# Designing a minibinder against a Bacillus ABC transporter permease

The binder covered a surface of loops and short strand segments on an ABC transporter permease from *Bacillus toyonensis*, where phenylalanines, methionines and prolines lay beside charged side chains. All structures and binding outcomes described here were computed, not measured.

Target sequence, possibly a single domain: MADSTKASGFRALASFIQPVFASFPLKLMFMNVQFDLKKEYELPSTFVPKSGGVYTVSANAAFNPENLTKNSLVILNIHVNDILVATNNELFVSGMGTLIIEVNTIIQLKAKDRVEVFILALDNGRVFPASSSSSFMTSFQAIRSPSPL

Starting binder, 64 residues: MKFRRKLSFSELFNLFAAYLMDDAGMSISEIMEIYEVIADRKPNVKTNEELVELMEEVLEEYLQ

In silico complex, binder last:
């Protein structure tokens, strides 16, 4: 039975430190679910919409490299069905505390599409968890726009 | 931890790696060494339960 509501949205936070290996993509895990209106978020990492539509999808990650004394490149990506659909890169600058990198997109999705977030860093480092008071650190969220039709 | 679906090797290893870093205090280099041993032995393993047992076995060997 299809869900009769039109509302769709979720938000999940990272709940533990995630090590990132130099040049090796990490599929980020977000296991602290804040809300999930249509039960579309599959732990630990994957948004699976139940219906087609236009979605705003975004993620953010708090990262620092092991070596805080040099600059380091960080890339945050959104994949749909293992295909890159959004990317952002940022430079961790020597002397920063923690880099917050964000990526977002507005994209048409079909039911059962699989949406996941990957981080890729030039150097070894770590992603930090978030809490409800610091959700800007590392979170993954989406919302479905109302259909004009 | 219980999930609605079977986790891939990389997902299971990423959970294990987080544990190694937080609880065992391992460096990223040490975790990569453990990864390579596990990956070498993985072809002999059929289930996620066996894979978790392998990960624990390799950790025990490493910590001797």
């Amino acid at each position: 039975m299809a869900d009769s509501t039109k509302a769709s949205g979720f938000r999940a936070l990272a709940s533990f430190i995630q090590p990132v290996f130099a040049s090796f993509p990490l599929k980020l895990m977000f296991m602290n679910v804040q809300f999930d209106l249509k039960k579309e978020y599959e732990l630990p990492s994957t948004f699976v919409p139940k219906s087609g539509g236009v979605y705003t999808v975004s993620a953010n990650a708090a990262f620092n490299p092991e070596n805080l004394t040099k600059n380091s490149l960080v890339i945050l990506n959104i994949h749909v069905n293992d295909i890159l659909v959004a990317t952002n890169n940022e430079l961790f600058v020597s002397g920063m505390g923690t880099l917050i990198i964000e990526v977002n997109t507005i994209i048409q999705l079909k039911a059962k599409d699989r949406v996941e977030v990957f981080i890729l860093a030039l150097d070894n480092g770590r992603v930090f968890p978030a809490s409800s008071s610091s959700s800007f650190m590392t979170s993954f969220q989406a919302i479905r726009s109302p259909s004009p039709l | 931890m219980k999930f609605r679906r079977k986790l891939s090797f990389s997902e299971l290893f990423n959970l294990f790696a987080a544990y190694l870093m937080d609880d065992a205090g391992m460096s990223i280099s040490e975790i990569m060494e453990i990864y390579e041993v596990i990956a070498d032995r993985k072809p002999n393993v059929k289930t996620n339960e066996e894979l978790v047992e392998l990960m624990e076995e390799v950790l025990e060997e490493y910590l001797q």

Initially, the binder's N-terminal loop lay against target Met31 and Pro44, its first helix crossed Phe16 and Met29, and its second helix met Phe21. Each candidate was built from and compared with the baseline, the best design up to that point.

## 1. Phe3→Leu/Asn14→Arg

Binder Phe3 rested on target Met31, Leu43 and Pro44, and binder Asn14 on Leu26. By the model's reckoning, this variant was a weaker binder than the baseline. It could not be placed reliably on the target, so neither substitution could be interpreted.

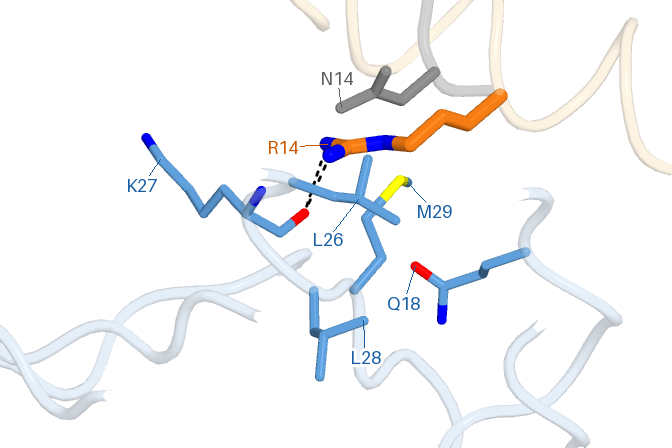
Asn14→Arg with target Leu26, Lys27 and Met29 (old side chain gray, new orange, target blue). These views use one predicted model apiece and draw its polar contacts as dashes; some don't hold up in repeat predictions, and the text doesn't count them.

## 2. Leu15→Phe/Ile28→Val

Leu15, in the binder's first helix, touched target Phe16 and Met29; Ile28, in the second, touched Phe21, Glu66, Asn124 and Gly125. The predicted binding verdict: improved. Phe15 additionally reached Met31 and Pro44, while Val28 left Gly125 but formed a backbone hydrogen bond to Glu66. The ring plausibly filled a hydrophobic patch better, although credit could not be divided. Both substitutions entered the baseline.

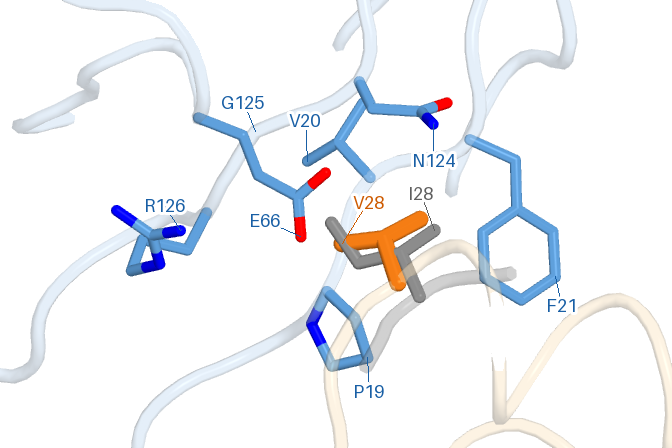
Ile28→Val with target Phe21, Glu66, Asn124 and Gly125.

## 3. Asp22→Asn

Asp22, in the binder's first helix, lay against target Ile17. With this substitution, binding was predicted to strengthen greatly. Asn22 kept the contact and added a hydrogen bond to the Ile17 backbone. An amide can donate to a carbonyl where a carboxylate cannot, and it is easier to bury beside nonpolar residues; both effects may have helped. Asn22 was carried forward.

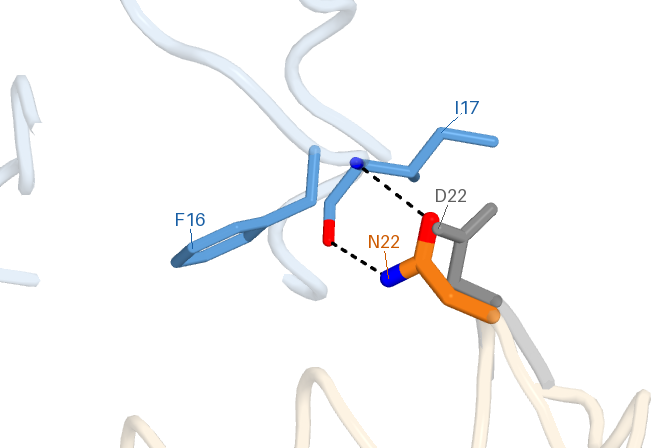
Asp22→Asn with target Phe16 and Ile17.

## 4. Ile31→Asn

Binder Ile31, in the second helix, sat against target Pro19 and Phe21. The model rated the variant a weaker binder than the baseline. Asn31 retained only Phe21, suggesting that a small polar group covered these nonpolar rings poorly.

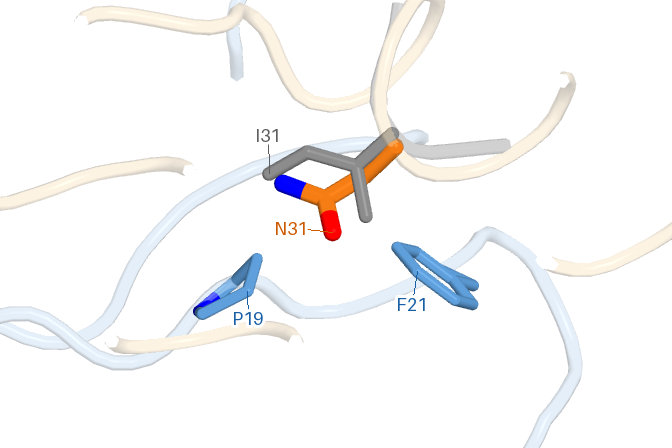
Ile31→Asn with target Pro19 and Phe21.

## 5. Val28→Thr

Binder Val28 touched target Phe21, Glu66 and Asn124. Binding verdict, as computed: steady. The similarly shaped threonine kept these neighbors and hydrogen-bonded to Glu66 and Asn124. Those bonds perhaps only repaid the cost of taking a hydroxyl out of water. Val28 stayed.

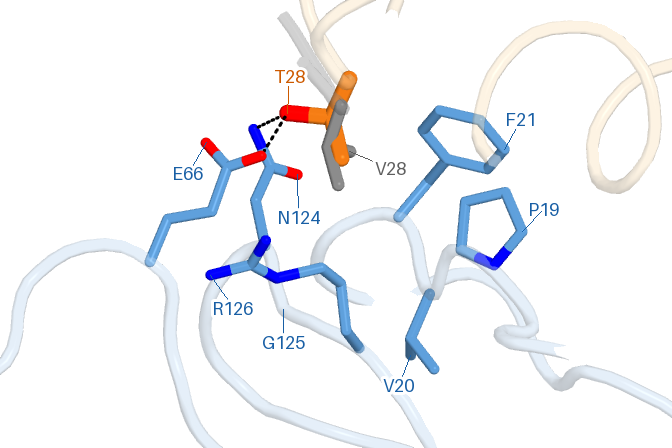
Val28→Thr with target Phe21, Glu66 and Asn124.

## 6. Arg5→Asp/Ala18→Phe

Arg5, in the binder's loop, formed a salt bridge with target Glu116, near the like charges of Lys27 and Arg114. Binder Ala18 touched Phe16. With both replaced, binding was expected to weaken sharply. No dependable bound arrangement emerged; charge reversal, added bulk or both could have been responsible.

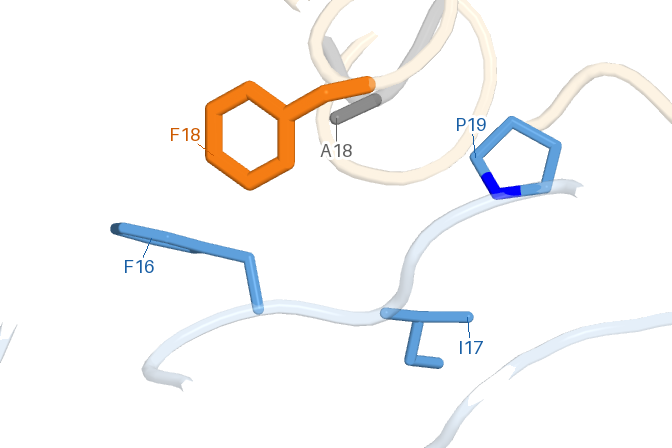
Ala18→Phe with target Phe16, Ile17 and Pro19.

## 7. Glu11→Asn

Glu11, in the binder's first helix, paired with target Lys27 while lying near the acidic Glu116. By the model's reckoning, the variant bound more weakly than the baseline. Asn11 touched Pro44 instead, and the binder's loop lost contacts with Met31 and Glu42. The salt bridge was apparently worth more than relief from repulsion.

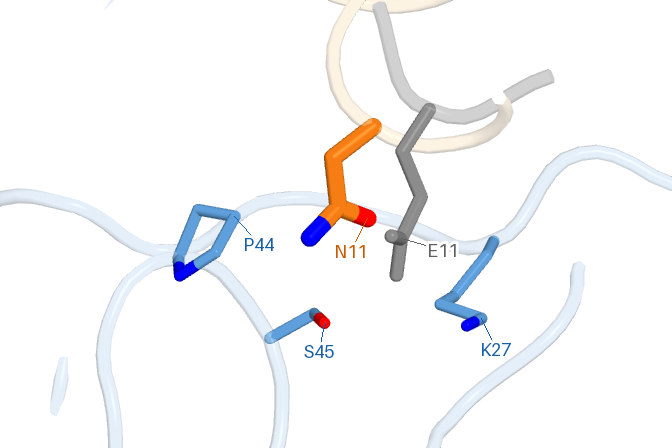
Glu11→Asn with target Lys27, Pro44 and Ser45.

## 8. Arg4→Leu

Arg4, in the binder's loop, leaned on target Glu42. The modelled verdict on binding: worsened. Leu4 found no lasting partner, and binder Met1 left Met31. Removing a positive charge near the glutamate may have loosened the loop.

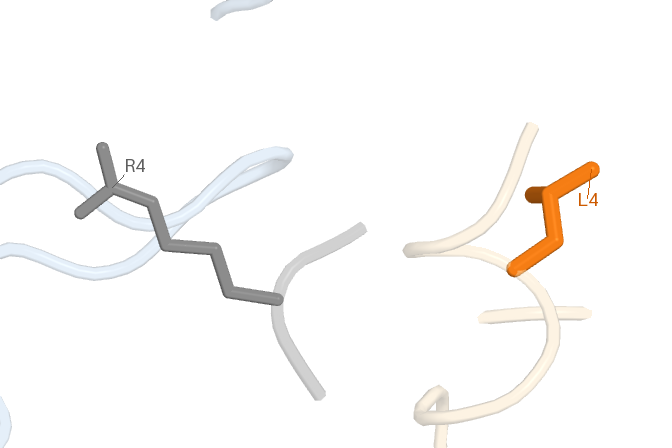
Arg4→Leu, with the old binder laid onto the new pose and no target residue near enough to draw.

## 9. Tyr35→Asn

Tyr35, in the binder's second helix, had no persistent target contact. With asparagine there, binding was predicted to remain about the same. Asn35 only grazed target Phe21, consistent with a peripheral position. The baseline kept tyrosine.

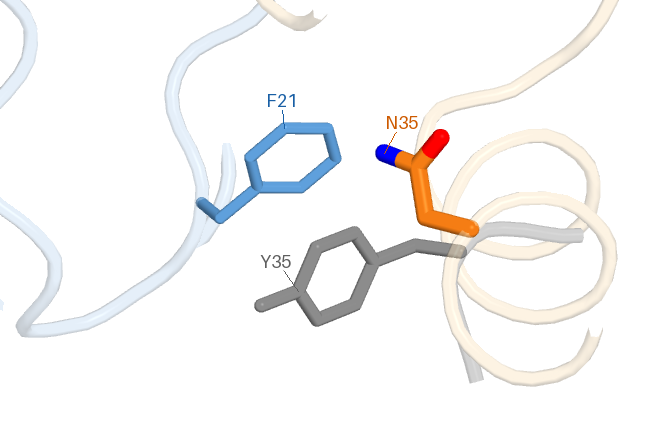
Tyr35→Asn with target Phe21.

## 10. Arg5→Tyr/Asn22→Tyr

Binder Arg5 paired with target Glu116, and binder Asn22 bonded to the Ile17 backbone. The model judged this variant a far weaker binder than the baseline. It yielded no trustworthy complex. Both polar interactions had been traded for bulky rings, and their effects could not be separated.

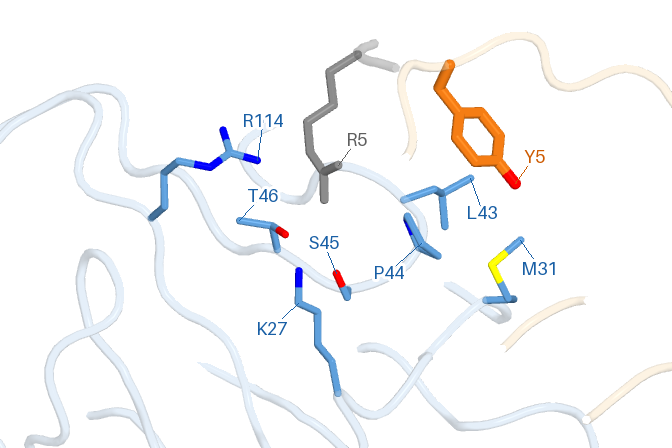
Arg5→Tyr, laid onto the earlier design's pose, with target Lys27, Pro44 and Arg114.

## 11. Arg4→Lys

Binder Arg4 lay against target Glu42. Predicted binding verdict: steady, and arginine stayed. Like leucine, lysine made no persistent contact, yet it carried no evident penalty. The comparison suggested that positive charge mattered more here than direct packing.

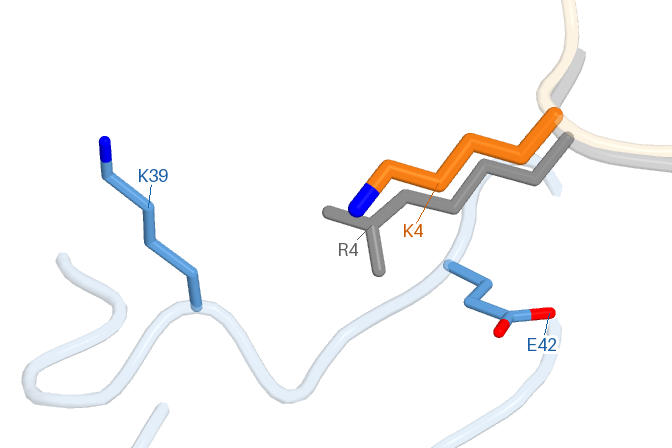
Arg4→Lys with target Lys39 and Glu42.

## 12. Leu7→Val/Ile31→Val

Leu7, in the binder's loop, touched target Pro44, while binder Ile31 spanned Pro19 and Phe21. With both shortened, binding was expected to weaken greatly. Val7 lost Pro44, and Val31, like Asn31 earlier, lost Pro19. Other binder residues touched these prolines instead, apparently without compensating. Reach probably mattered, though each substitution's share was unknown.

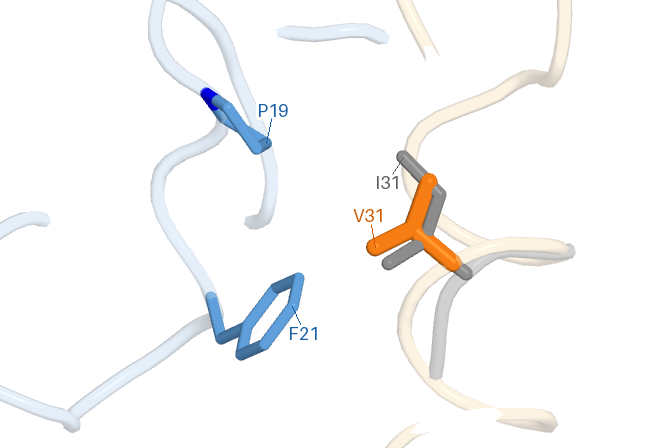
Ile31→Val with target Pro19 and Phe21.

## 13. Arg5→Gln

Binder Arg5 bridged to target Glu116 despite the nearby Lys27 and Arg114. By the model's reckoning, the glutamine variant was a weaker binder than the baseline. Gln5 held no lasting contact, and loop contacts with Met31 and Glu42 disappeared. Tested alone, this substitution suggested that arginine helped position the loop, in keeping with the paired aspartate and tyrosine candidates.

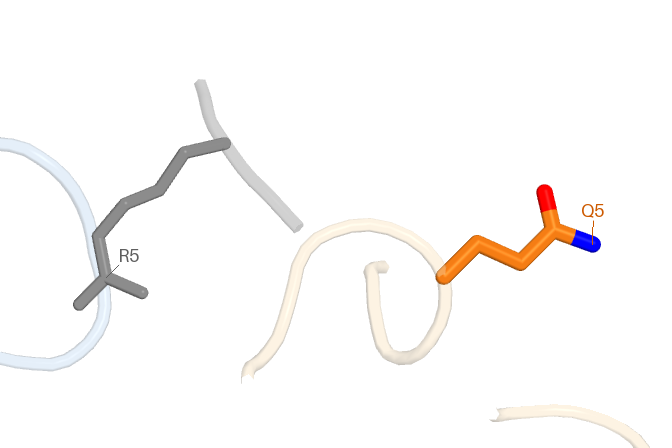
Arg5→Gln, with the old binder laid onto the new pose and no target residue near enough to draw.

## 14. Phe3→Gln/Asn22→Gln

Binder Phe3 covered target Met31, Leu43 and Pro44; binder Asn22 packed against Ile17 and bonded to its backbone. The computed binding verdict: much worse. Gln3 merely brushed Met31 and Leu43, whereas Gln22 kept the hydrogen bond and shifted its packing to Phe16. Losing the aromatic ring seemed the likelier cause, but neither substitution was tested alone.

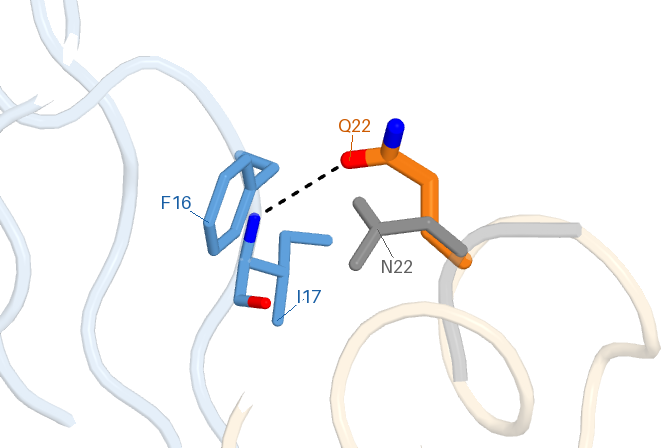
Asn22→Gln with target Phe16 and Ile17.

## 15. Met21→Val

Met21, in the binder's first helix, touched target Ile17, Pro19 and Arg126. With valine there, binding was predicted to persist essentially unchanged. Val21 reached the same partners, so a shorter nonpolar side chain seemed sufficient. Methionine was retained.

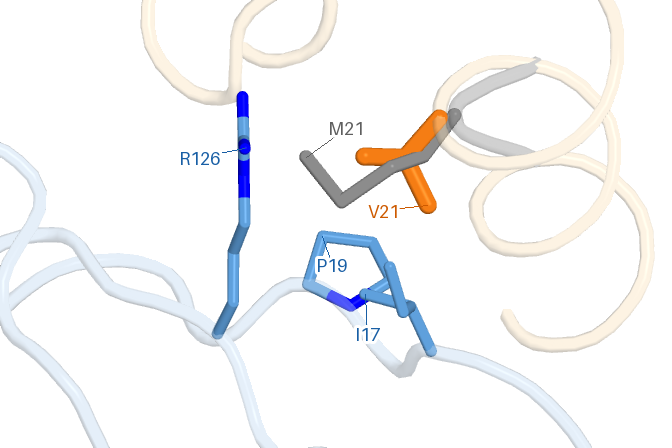
Met21→Val with target Ile17, Pro19 and Arg126.

## 16. Ala18→Leu

Ala18, in the binder's first helix, faced target Phe16. The model rated this variant a far weaker binder than the baseline. Leu18 added contacts with Gln18 and Met29 of the target, but binder Leu7, Phe13 and Phe15 lost theirs with Pro44, Phe21 and Phe16, respectively. The larger side chain probably wedged the helix away, which would also fit the earlier Phe18 candidate.

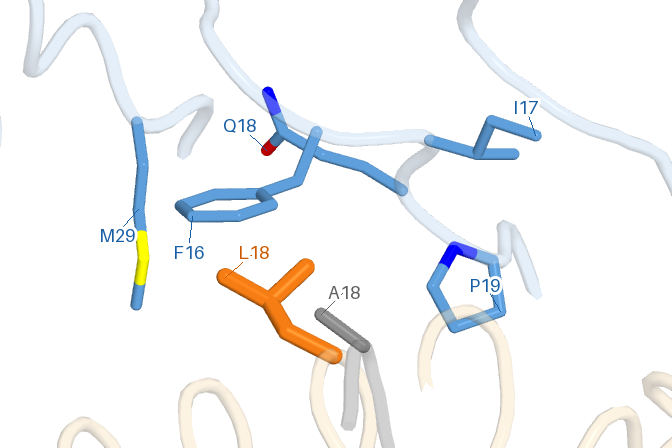
Ala18→Leu with target Phe16, Gln18 and Met29.

## 17. Met32→Arg

Met32, in the binder's second helix, rested on target Phe21. The predicted verdict on binding: improved. Arg32 still lay against the ring and added hydrogen bonds to Asn124 and the Ala22 backbone, while binder Ser29 gained a backbone bond to Glu66. Arginine's long stem likely preserved the packing as its tip reached polar partners. It joined the baseline.

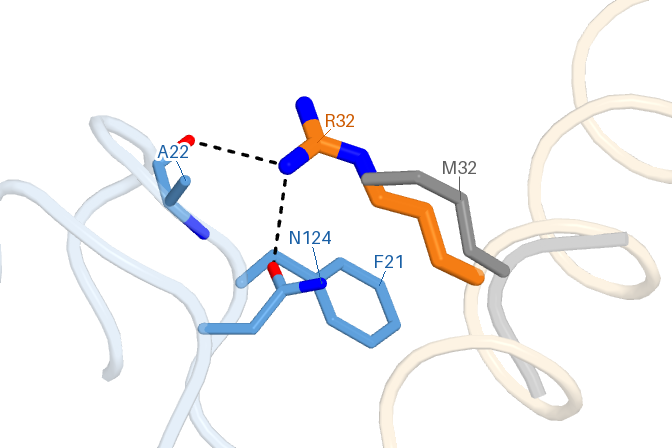
Met32→Arg with target Phe21, Ala22 and Asn124.

## 18. Ser29→Lys

Ser29, in the binder's second helix, hydrogen-bonded to target Glu66 through both backbone and side chain. With lysine there, binding was expected to stay about level. Lys29 scarcely touched Glu66, and the contacts did not explain why losing those bonds cost so little. Serine stayed.

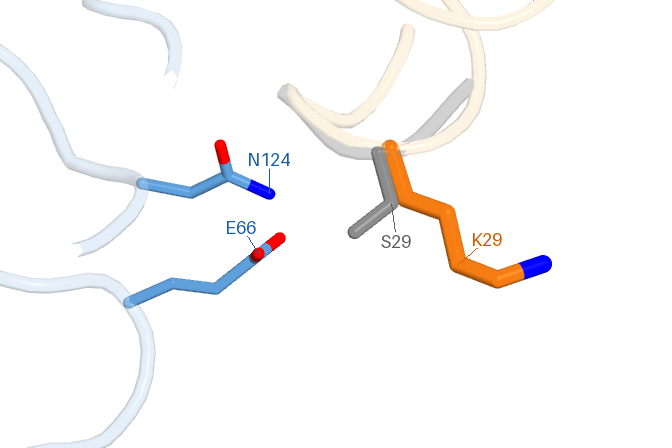
Ser29→Lys with target Glu66 and Asn124.

## What this target wants from a binder

The best design was candidate 17, carrying Leu15→Phe/Asp22→Asn/Ile28→Val/Met32→Arg. It was predicted to bind far better than the starting design, with a confidently modelled interface.

Final sequence: MKFRRKLSFSELFNFFAAYLMNDAGMSVSEIREIYEVIADRKPNVKTNEELVELMEEVLEEYLQ

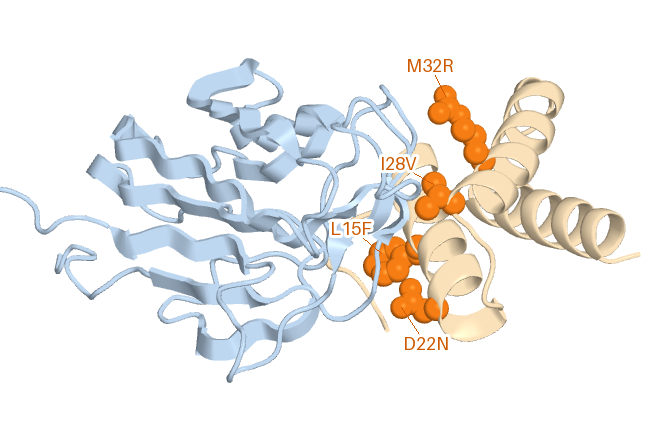
The final complex, with the target pale blue, the binder pale orange and side chains that differ from the start as orange spheres.

The predictions favored nonpolar side chains with enough reach: binder Ile31 across target Pro19 and Phe21 and, on evidence from paired substitutions only, Phe3, Leu7 and Phe15 over the patch around Met31 and Pro44. Binder position 18 was best left small against target Phe16.

Among polar residues, they favored binder Asn22 at the target's Ile17 backbone, Arg32 reaching past Phe21 to Ala22 and Asn124, and Glu11 opposite Lys27. The binder's loop did best with a positive charge at position 4 and arginine at 5, although the Glu116 salt bridge was absent from the final model. Positions 21, 28, 29 and 35 tolerated some variation.

The predictions argued against bulk at binder position 18, acid at 22, shortened or polar replacements on the hydrophobic patches, and neutralizing positions 4, 5 or 11.